A minibinder against the antitoxin HicB

The surface that the binder covered on HicB, an antitoxin from an unclassified Curtobacterium, ran from a set of strands across a helix and into a loop. Leucine, methionine and tryptophan side chains offered nonpolar contact, while several aspartates and an arginine offered charged partners.

Target sequence: MTTKHTVRAQRDGRSWLVWIDDELRTQARRQRDVELMARDWLANMHDRDADSFTLDVEFVLPDSVRAHLDRAVELRAEADRARRAATNETAAAARELHEAGLTLREIGPLLDVSYQRAQQLVAAAE

Starting design, a 63-residue minibinder: MLKKLKDAEIIEEYGKMKEDNIELEEIVFKSGMSDRSKAVILFELHIMYVFFRKEVKRVLKEE

Co-folded model of the target and the binder:
Amino acid sequence: MTTKHTVRAQRDGRSWLVWIDDELRTQARRQRDVELMARDWLANMHDRDADSFTLDVEFVLPDSVRAHLDRAVELRAEADRARRAATNETAAAARELHEAGLTLREIGPLLDVSYQRAQQLVAAAE
Amino acid sequence: MLKKLKDAEIIEEYGKMKEDNIELEEIVFKSGMSDRSKAVILFELHIMYVFFRKEVKRVLKEE
């Protein structure tokens, strides 16, 4: 129905820099003013009715901040893999003891786990 | 500077300002300035347009 414009805003210093349709056009002092400044720019710089278009506003993180967040995600995935690997090693230990003839009642105390946990570990090693 | 223009001159000066601003925007976009520095200049152009359009509307009696 009406023209759609993209608006991207990123904080830099004490201001929010405002890109409209991928070009840097203006700035706003407060995050809440970004949409108003973009609409005002479009209405005045393009001589258009302020109600004749819609805005798709996105607030973006600096590349360096995004890089930190991405690294945190990678580290969490590594931690999850390490935790699963440790559980698998404990299960392998429980299985070896069981194959050596120890009962679950003996295995639990040796691995410092409950009887039920020892049972789960021996079953999981399969 | 534009504050001292007579009402009859304001329409003509608005046209000149639009042409000058297009050229100035191109210079800013092609510059090696930081985005922050570019934004300061572009914001000043934005504010100037808002002020000038209000004056044009007043002169044309389209308050």
């Amino acid at each position: 129905m009406t023209t759609k414009h993209t608006v991207r805003a990123q904080r830099d210093g004490r201001s929010w820099l405002v890109w409209i349709d991928d070009e840097l056009r203006t700035q706003a002092r407060r995050q809440r003013d970004v949409e108003l400044m973009a609409r005002d720019w479009l209405a005045n710089m393009h001589d258009r009715d302020a109600d004749s278009f819609t805005l798709d506003v996105e607030f973006v993180l600096p590349d360096s901040v995004r890089a930190h967040l991405d690294r945190a995600v990678e580290l969490r995935a590594e931690a999850d893999r390490a935790r699963r690997a440790a559980t698998n090693e404990t299960a392998a230990a429980a299985r070896e003891l069981h194959e050596a003839g120890l009962t679950l009642r003996e295995i639990g105390p040796l691995l410092d786990v409950s009887y039920q946990r020892a049972q789960q570990l021996v079953a999981a090693a399969e | 500077m534009l504050k001292k223009l007579k009402d009859a001159e304001i329409i003509e000066e608005y046209g000149k300002m639009k042409e000058d601003n297009i050229e100035l925007e191109e210079i800013v976009f092609k510059s090696g300035m930081s985005d922050r520095s570019k934004a300061v200049i572009l914001f000043e152009l934005h504010i100037m347009y808002v002020f000038f359009r209000k004056e044009v509307k007043r002169v044309l009696k389209e308050e």

Every structure and binding outcome here came from computation rather than experiment.

The starting design engaged mainly through its second helix. Binder A39, L42 and F43 lay against the target's strands, and binder H46 hydrogen-bonded to target T26, D40 and the backbone of W41. Salt bridges from binder R36 and R53 flanked this patch. Each mutant changed the binder and was compared with the best design so far.

The first mutant combined E25R, R36I and R53L. The original residues formed salt bridges with target R25, D12 and D47, respectively, and R53 also hydrogen-bonded to target N44. Under these mutations, predicted binding was far worse, and the starting design was retained. The mutant could not be placed reliably on the target, plausibly because it lost those charge pairs and set an arginine opposite target R25.

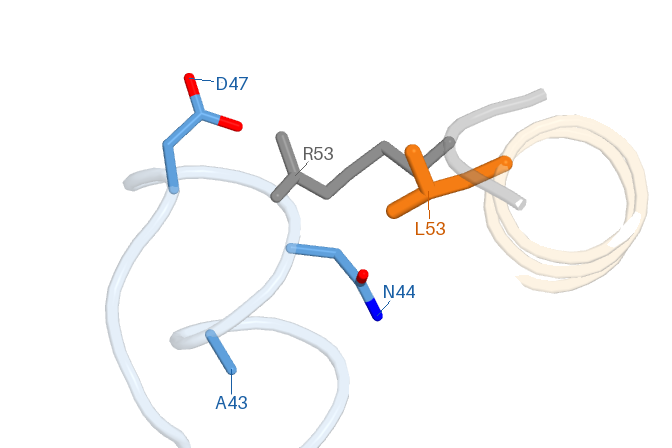
R53L is shown near target A43, N44 and D47, with the old side chain gray, the new one orange and target residues blue. These views use one predicted model apiece and draw its polar contacts as dashes; the text follows the consensus of the predictions, so the two can differ.

A39P, F43E and V50L altered the second helix, where A39 touched target L17 and L24, F43 met target Q27 and M37, and V50 met target N44. This mutant was modelled as a far weaker binder and was dropped. No dependable complex emerged. Proline may have distorted the helix, and glutamate may have suited the methionine poorly, but their effects were not separated.

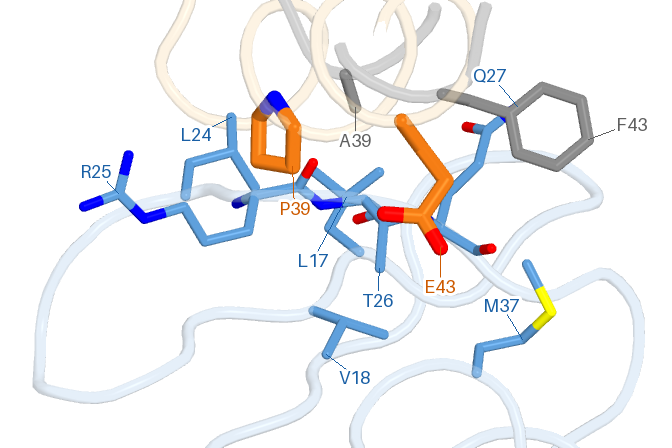
F43E and A39P are overlaid on the earlier design's pose near target L17, L24, Q27 and M37.

E25Q replaced the first-helix glutamate that paired with target R25. Applied to the starting design, it was predicted to favor binding and was carried forward. The glutamine hydrogen-bonded to target R25 and W41 and rested against the tryptophan, while binder K18 gained contacts with target D47 and the M45 backbone. An amide can both donate and accept hydrogen bonds, which may have more than repaid the lost charge pair.

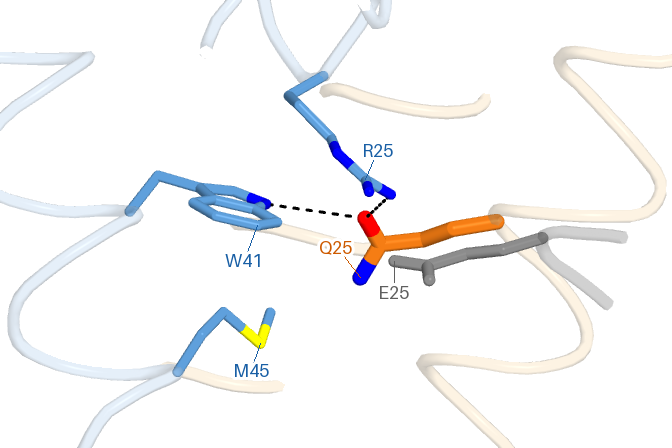
E25Q is shown with target R25, W41 and M45.

R36Y and V50Y put tyrosines in place of the arginine paired with target D12 and the valine touching target N44. The prediction marked this as probably a far worse binder, and it was discarded. Each tyrosine touched the same partner as before, but the D12 salt bridge was gone. That loss, or the bulk at position 50, could have been responsible.

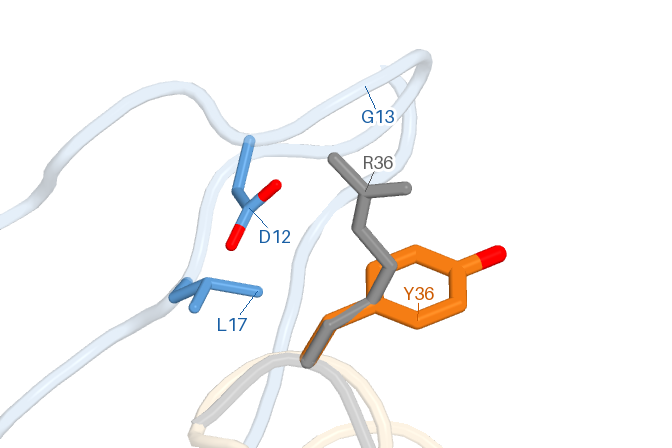
R36Y is shown with target D12, G13 and L17.

E26K, R36K and L42V came next. Binder E26 paired with target R25 but lay near the like-charged E23; R36 paired with target D12, and L42 touched target L24 and R25. After these mutations, the design was expected to bind far more loosely and was set aside. Its placement was uncertain, so no contacts explained the result, although the shorter lysine and valine may have fallen short of their partners.

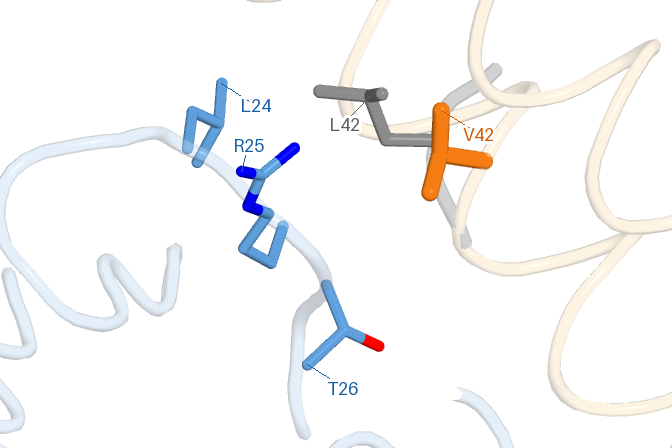
L42V is shown with target L24, R25 and T26.

A39G removed the methyl group lying against target L17, L24 and Q27. Under this mutation, predicted binding was essentially unaffected, and alanine stayed. Glycine only grazed those residues, suggesting that the methyl contributed little.

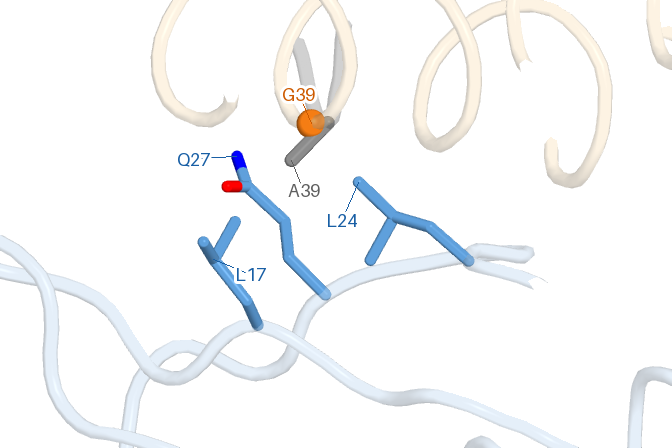
A39G is shown with target L17, L24 and Q27.

A39H put an imidazole ring at the same site beside target L17, L24 and Q27. Built from the best design so far, this mutant was computed to be much the weaker binder and was rejected. It had no reliable bound arrangement. Since glycine was tolerated, the likely problem was too little room between the binder's helix and the target's strands.

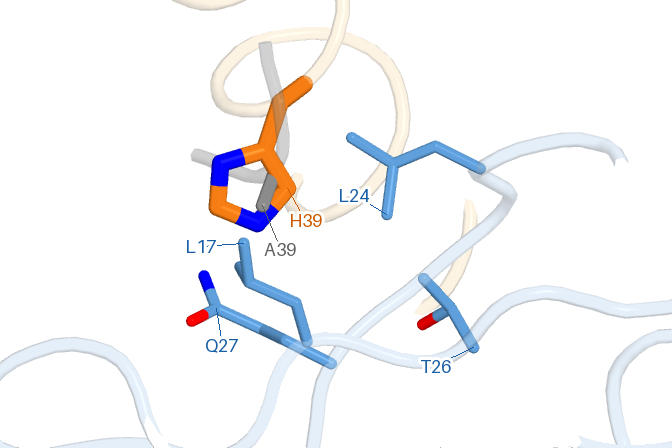
A39H is shown with target L17, L24, T26 and Q27.

Y14I, F43Q and R53Y were made together. Binder Y14 hydrogen-bonded to target D47, F43 contacted target Q27 and M37, and R53 engaged target N44 and D47. The combination strongly disfavored binding in the model and was not kept. The complex was too uncertain to read, but removing partners of D47 along with an aromatic contact may have cost too much.

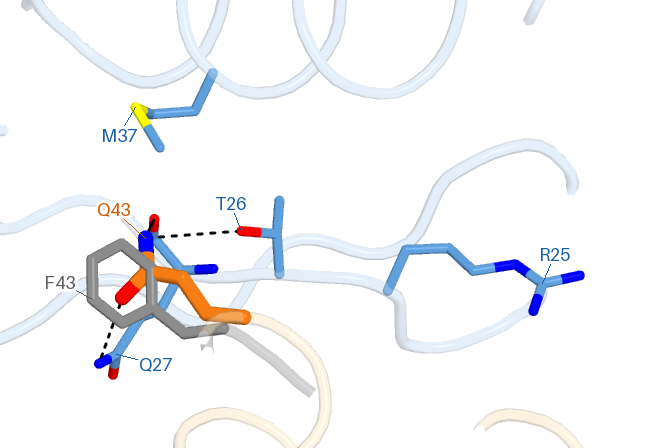
F43Q is shown with target R25, T26, Q27 and M37.

N21W, Y49F and V50H faced the target's helix. Binder N21 only brushed target M45, Y49 touched target N44 and M45, and V50 touched target N44. The mutant was predicted to be a far better binder and became the best design so far. The new tryptophan spread across target W41, N44 and M45, the phenylalanine still met N44, and the histidine hydrogen-bonded to target D40. Broader burial and the new polar bond probably outweighed the loss of binder E26's salt bridge and R53's hydrogen bond to target N44, though no single mutation could be credited.

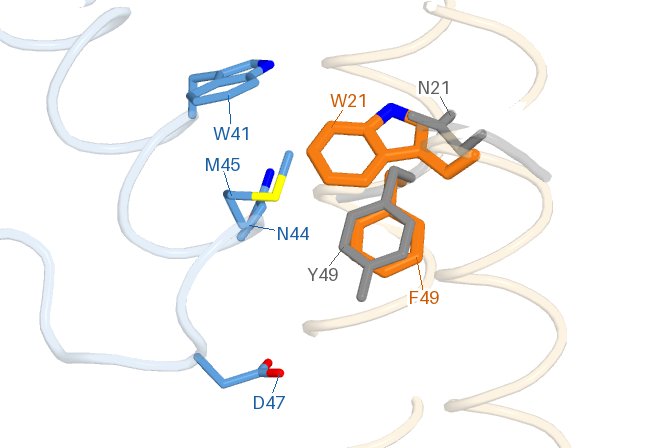
N21W and Y49F are shown with target W41, N44, M45 and D47.

A39G was then tried on this new background, where the alanine touched target L17 and L24. After the mutation, the design was expected to bind as before, and alanine again stayed. Glycine made only faint contact, while binder E26 regained its salt bridge with target R25. The methyl again seemed dispensable.

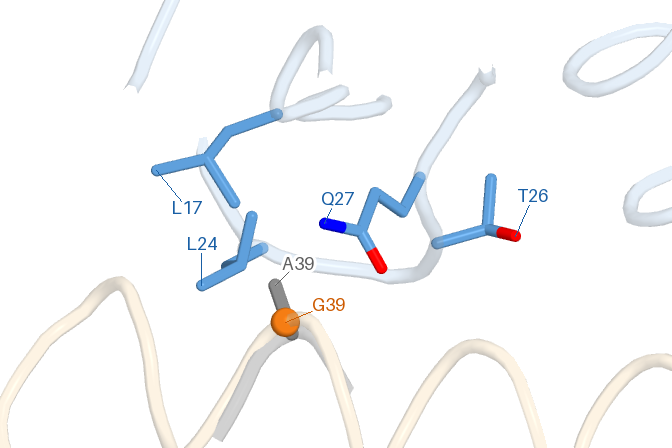
A39G is shown with target L17, L24, T26 and Q27.

E63M changed the binder's terminal residue, which had no persistent target contact. Under E63M, computed binding was about the same, and the mutation was not adopted. Methionine found no steady partner either, presumably because it lay outside the interface.

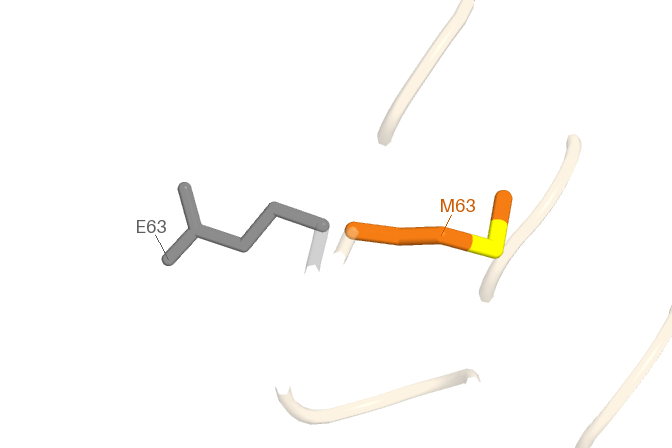
E63M is shown with no target residue near enough to draw.

Y14H, D35N and H50S replaced residues that hydrogen-bonded to target D47, touched target L24 and hydrogen-bonded to target D40, respectively. The mutant was modelled as neither stronger nor weaker and was not retained. Histidine lost the D47 contact, asparagine still met L24, and serine preserved the bond to D40. Binder K18 and R53 also engaged D47, which may have made the tyrosine expendable.

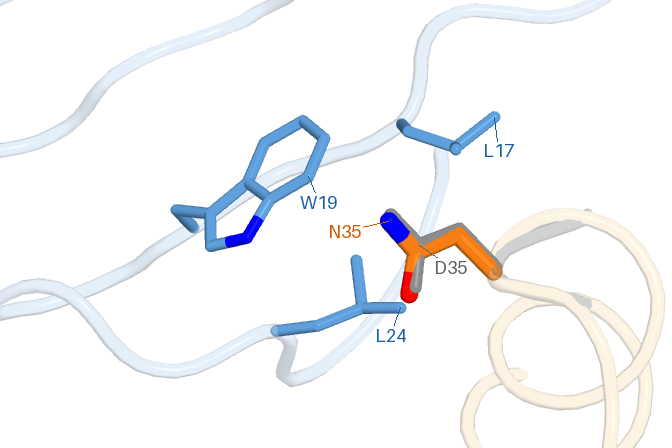
D35N is shown with target L17, W19 and L24.

D35N alone neutralized the aspartate beside target L24. Applied to the best design so far, it was predicted to be neutral for binding and was left out. Asparagine kept the contact, suggesting that charge mattered little there.

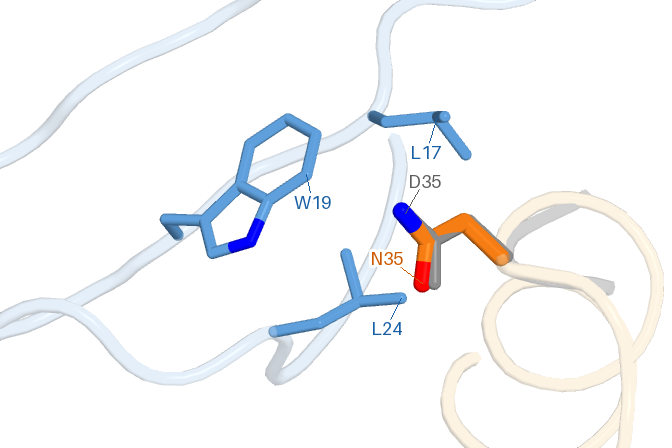
The single mutation D35N is shown with target L17, W19 and L24.

V40T and H50T changed a valine that skimmed target Q27 and the histidine bonded to target D40. By prediction this was probably a neutral change, and neither mutation was kept. Binder T40 remained marginal, while T50 hydrogen-bonded to target D40 and N44. As with serine, a hydroxyl apparently could stand in for the imidazole.

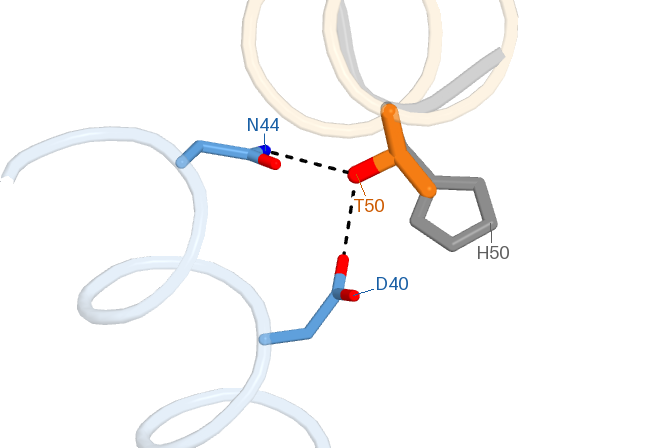
H50T is shown with target D40 and N44.

R36F and L42Y introduced rings where arginine paired with target D12 and leucine lay against target L24 and R25. After these mutations, the design was expected to bind more loosely and was dropped. Both rings kept the same neighbors, but the salt bridge disappeared. Its loss was a likely cause, as with R36Y, although a cost from L42Y could not be excluded.

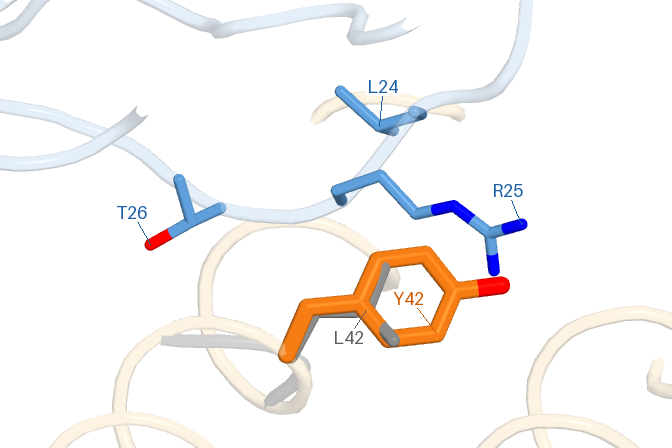
L42Y is shown with target L24, R25 and T26.

Y14K, K18Y and F43L followed. Binder Y14 and K18 both engaged target D47, K18 also bonded to the target M45 backbone, and F43 touched target Q27 and M37. Under these mutations, predicted binding was about unchanged, and none was adopted. The new lysine paired with D47 and the new tyrosine took over the backbone bond, so the two may have compensated for each other. Leucine retained only the Q27 contact.

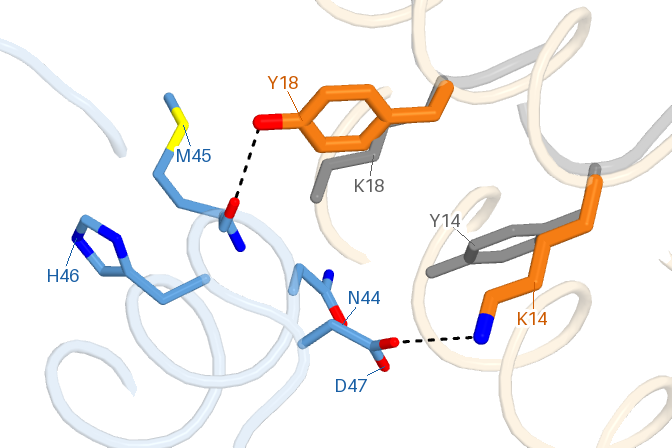
K18Y and Y14K are shown with target N44, M45, H46 and D47.

F29L was paired with A39G. Binder F29 scarcely reached target E23 and L24, while A39 touched target L17 and L24. This mutant was computed to be the stronger binder, and both mutations were kept. Leucine settled against target E23 and L24, glycine made only light contact, and binder R53 gained a hydrogen bond to the target A43 backbone. Because A39G alone had been neutral on this background, F29L probably supplied the gain, perhaps through a closer fit than the rigid ring allowed, though the two may have cooperated.

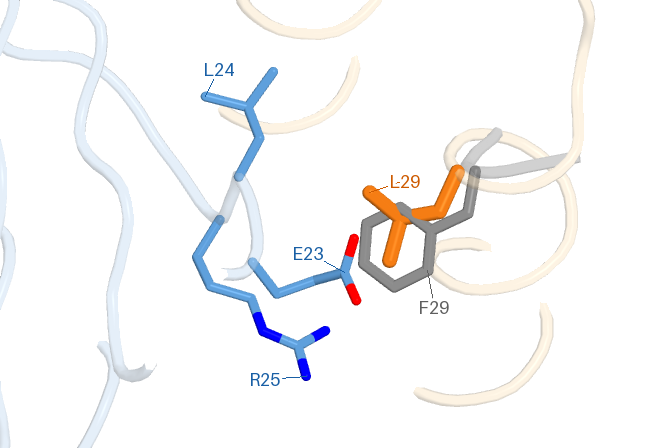
F29L is shown with target E23, L24 and R25.

That mutant was the best design overall. It carried N21W, E25Q, F29L, A39G, Y49F and V50H, had a confidently modelled interface, and was predicted to bind far better than the starting design.

Final design: MLKKLKDAEIIEEYGKMKEDWIELQEIVLKSGMSDRSKGVILFELHIMFHFFRKEVKRVLKEE

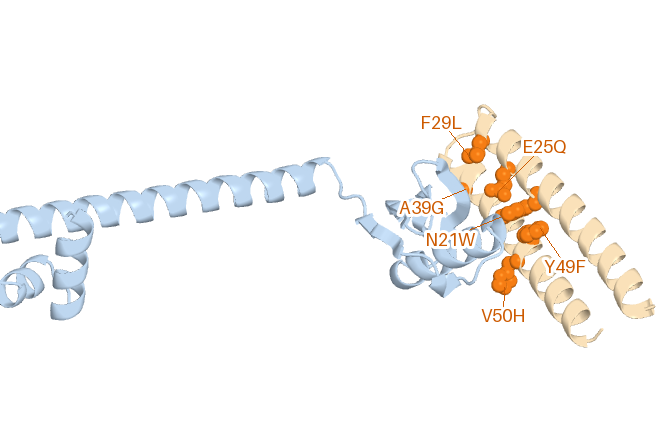
The final complex is shown with the target pale blue, the binder pale orange and side chains that differ from the start as orange spheres.

The predictions favored a binder that engaged HicB with both helices. On the first, they favored tryptophan at position 21 over target W41 and M45, glutamine at 25 bonded to target W41, and leucine at 29 against target E23 and L24. On the second, they favored alanine or glycine at 39, nonpolar side chains at 42 and 43, and histidine, serine or threonine at 50 to hydrogen-bond with target D40. Binder H46 remained central but was never varied. At the edges, the preferred designs paired binder R36 with target D12, and binder R53 and a nearby lysine with target D47.

The clearest thing to avoid was bulk at binder position 39. Replacing R36, even with lysine, replacing L42 or R53, or making position 43 polar also accompanied weaker predicted binding, although those mutations were tested only in combinations.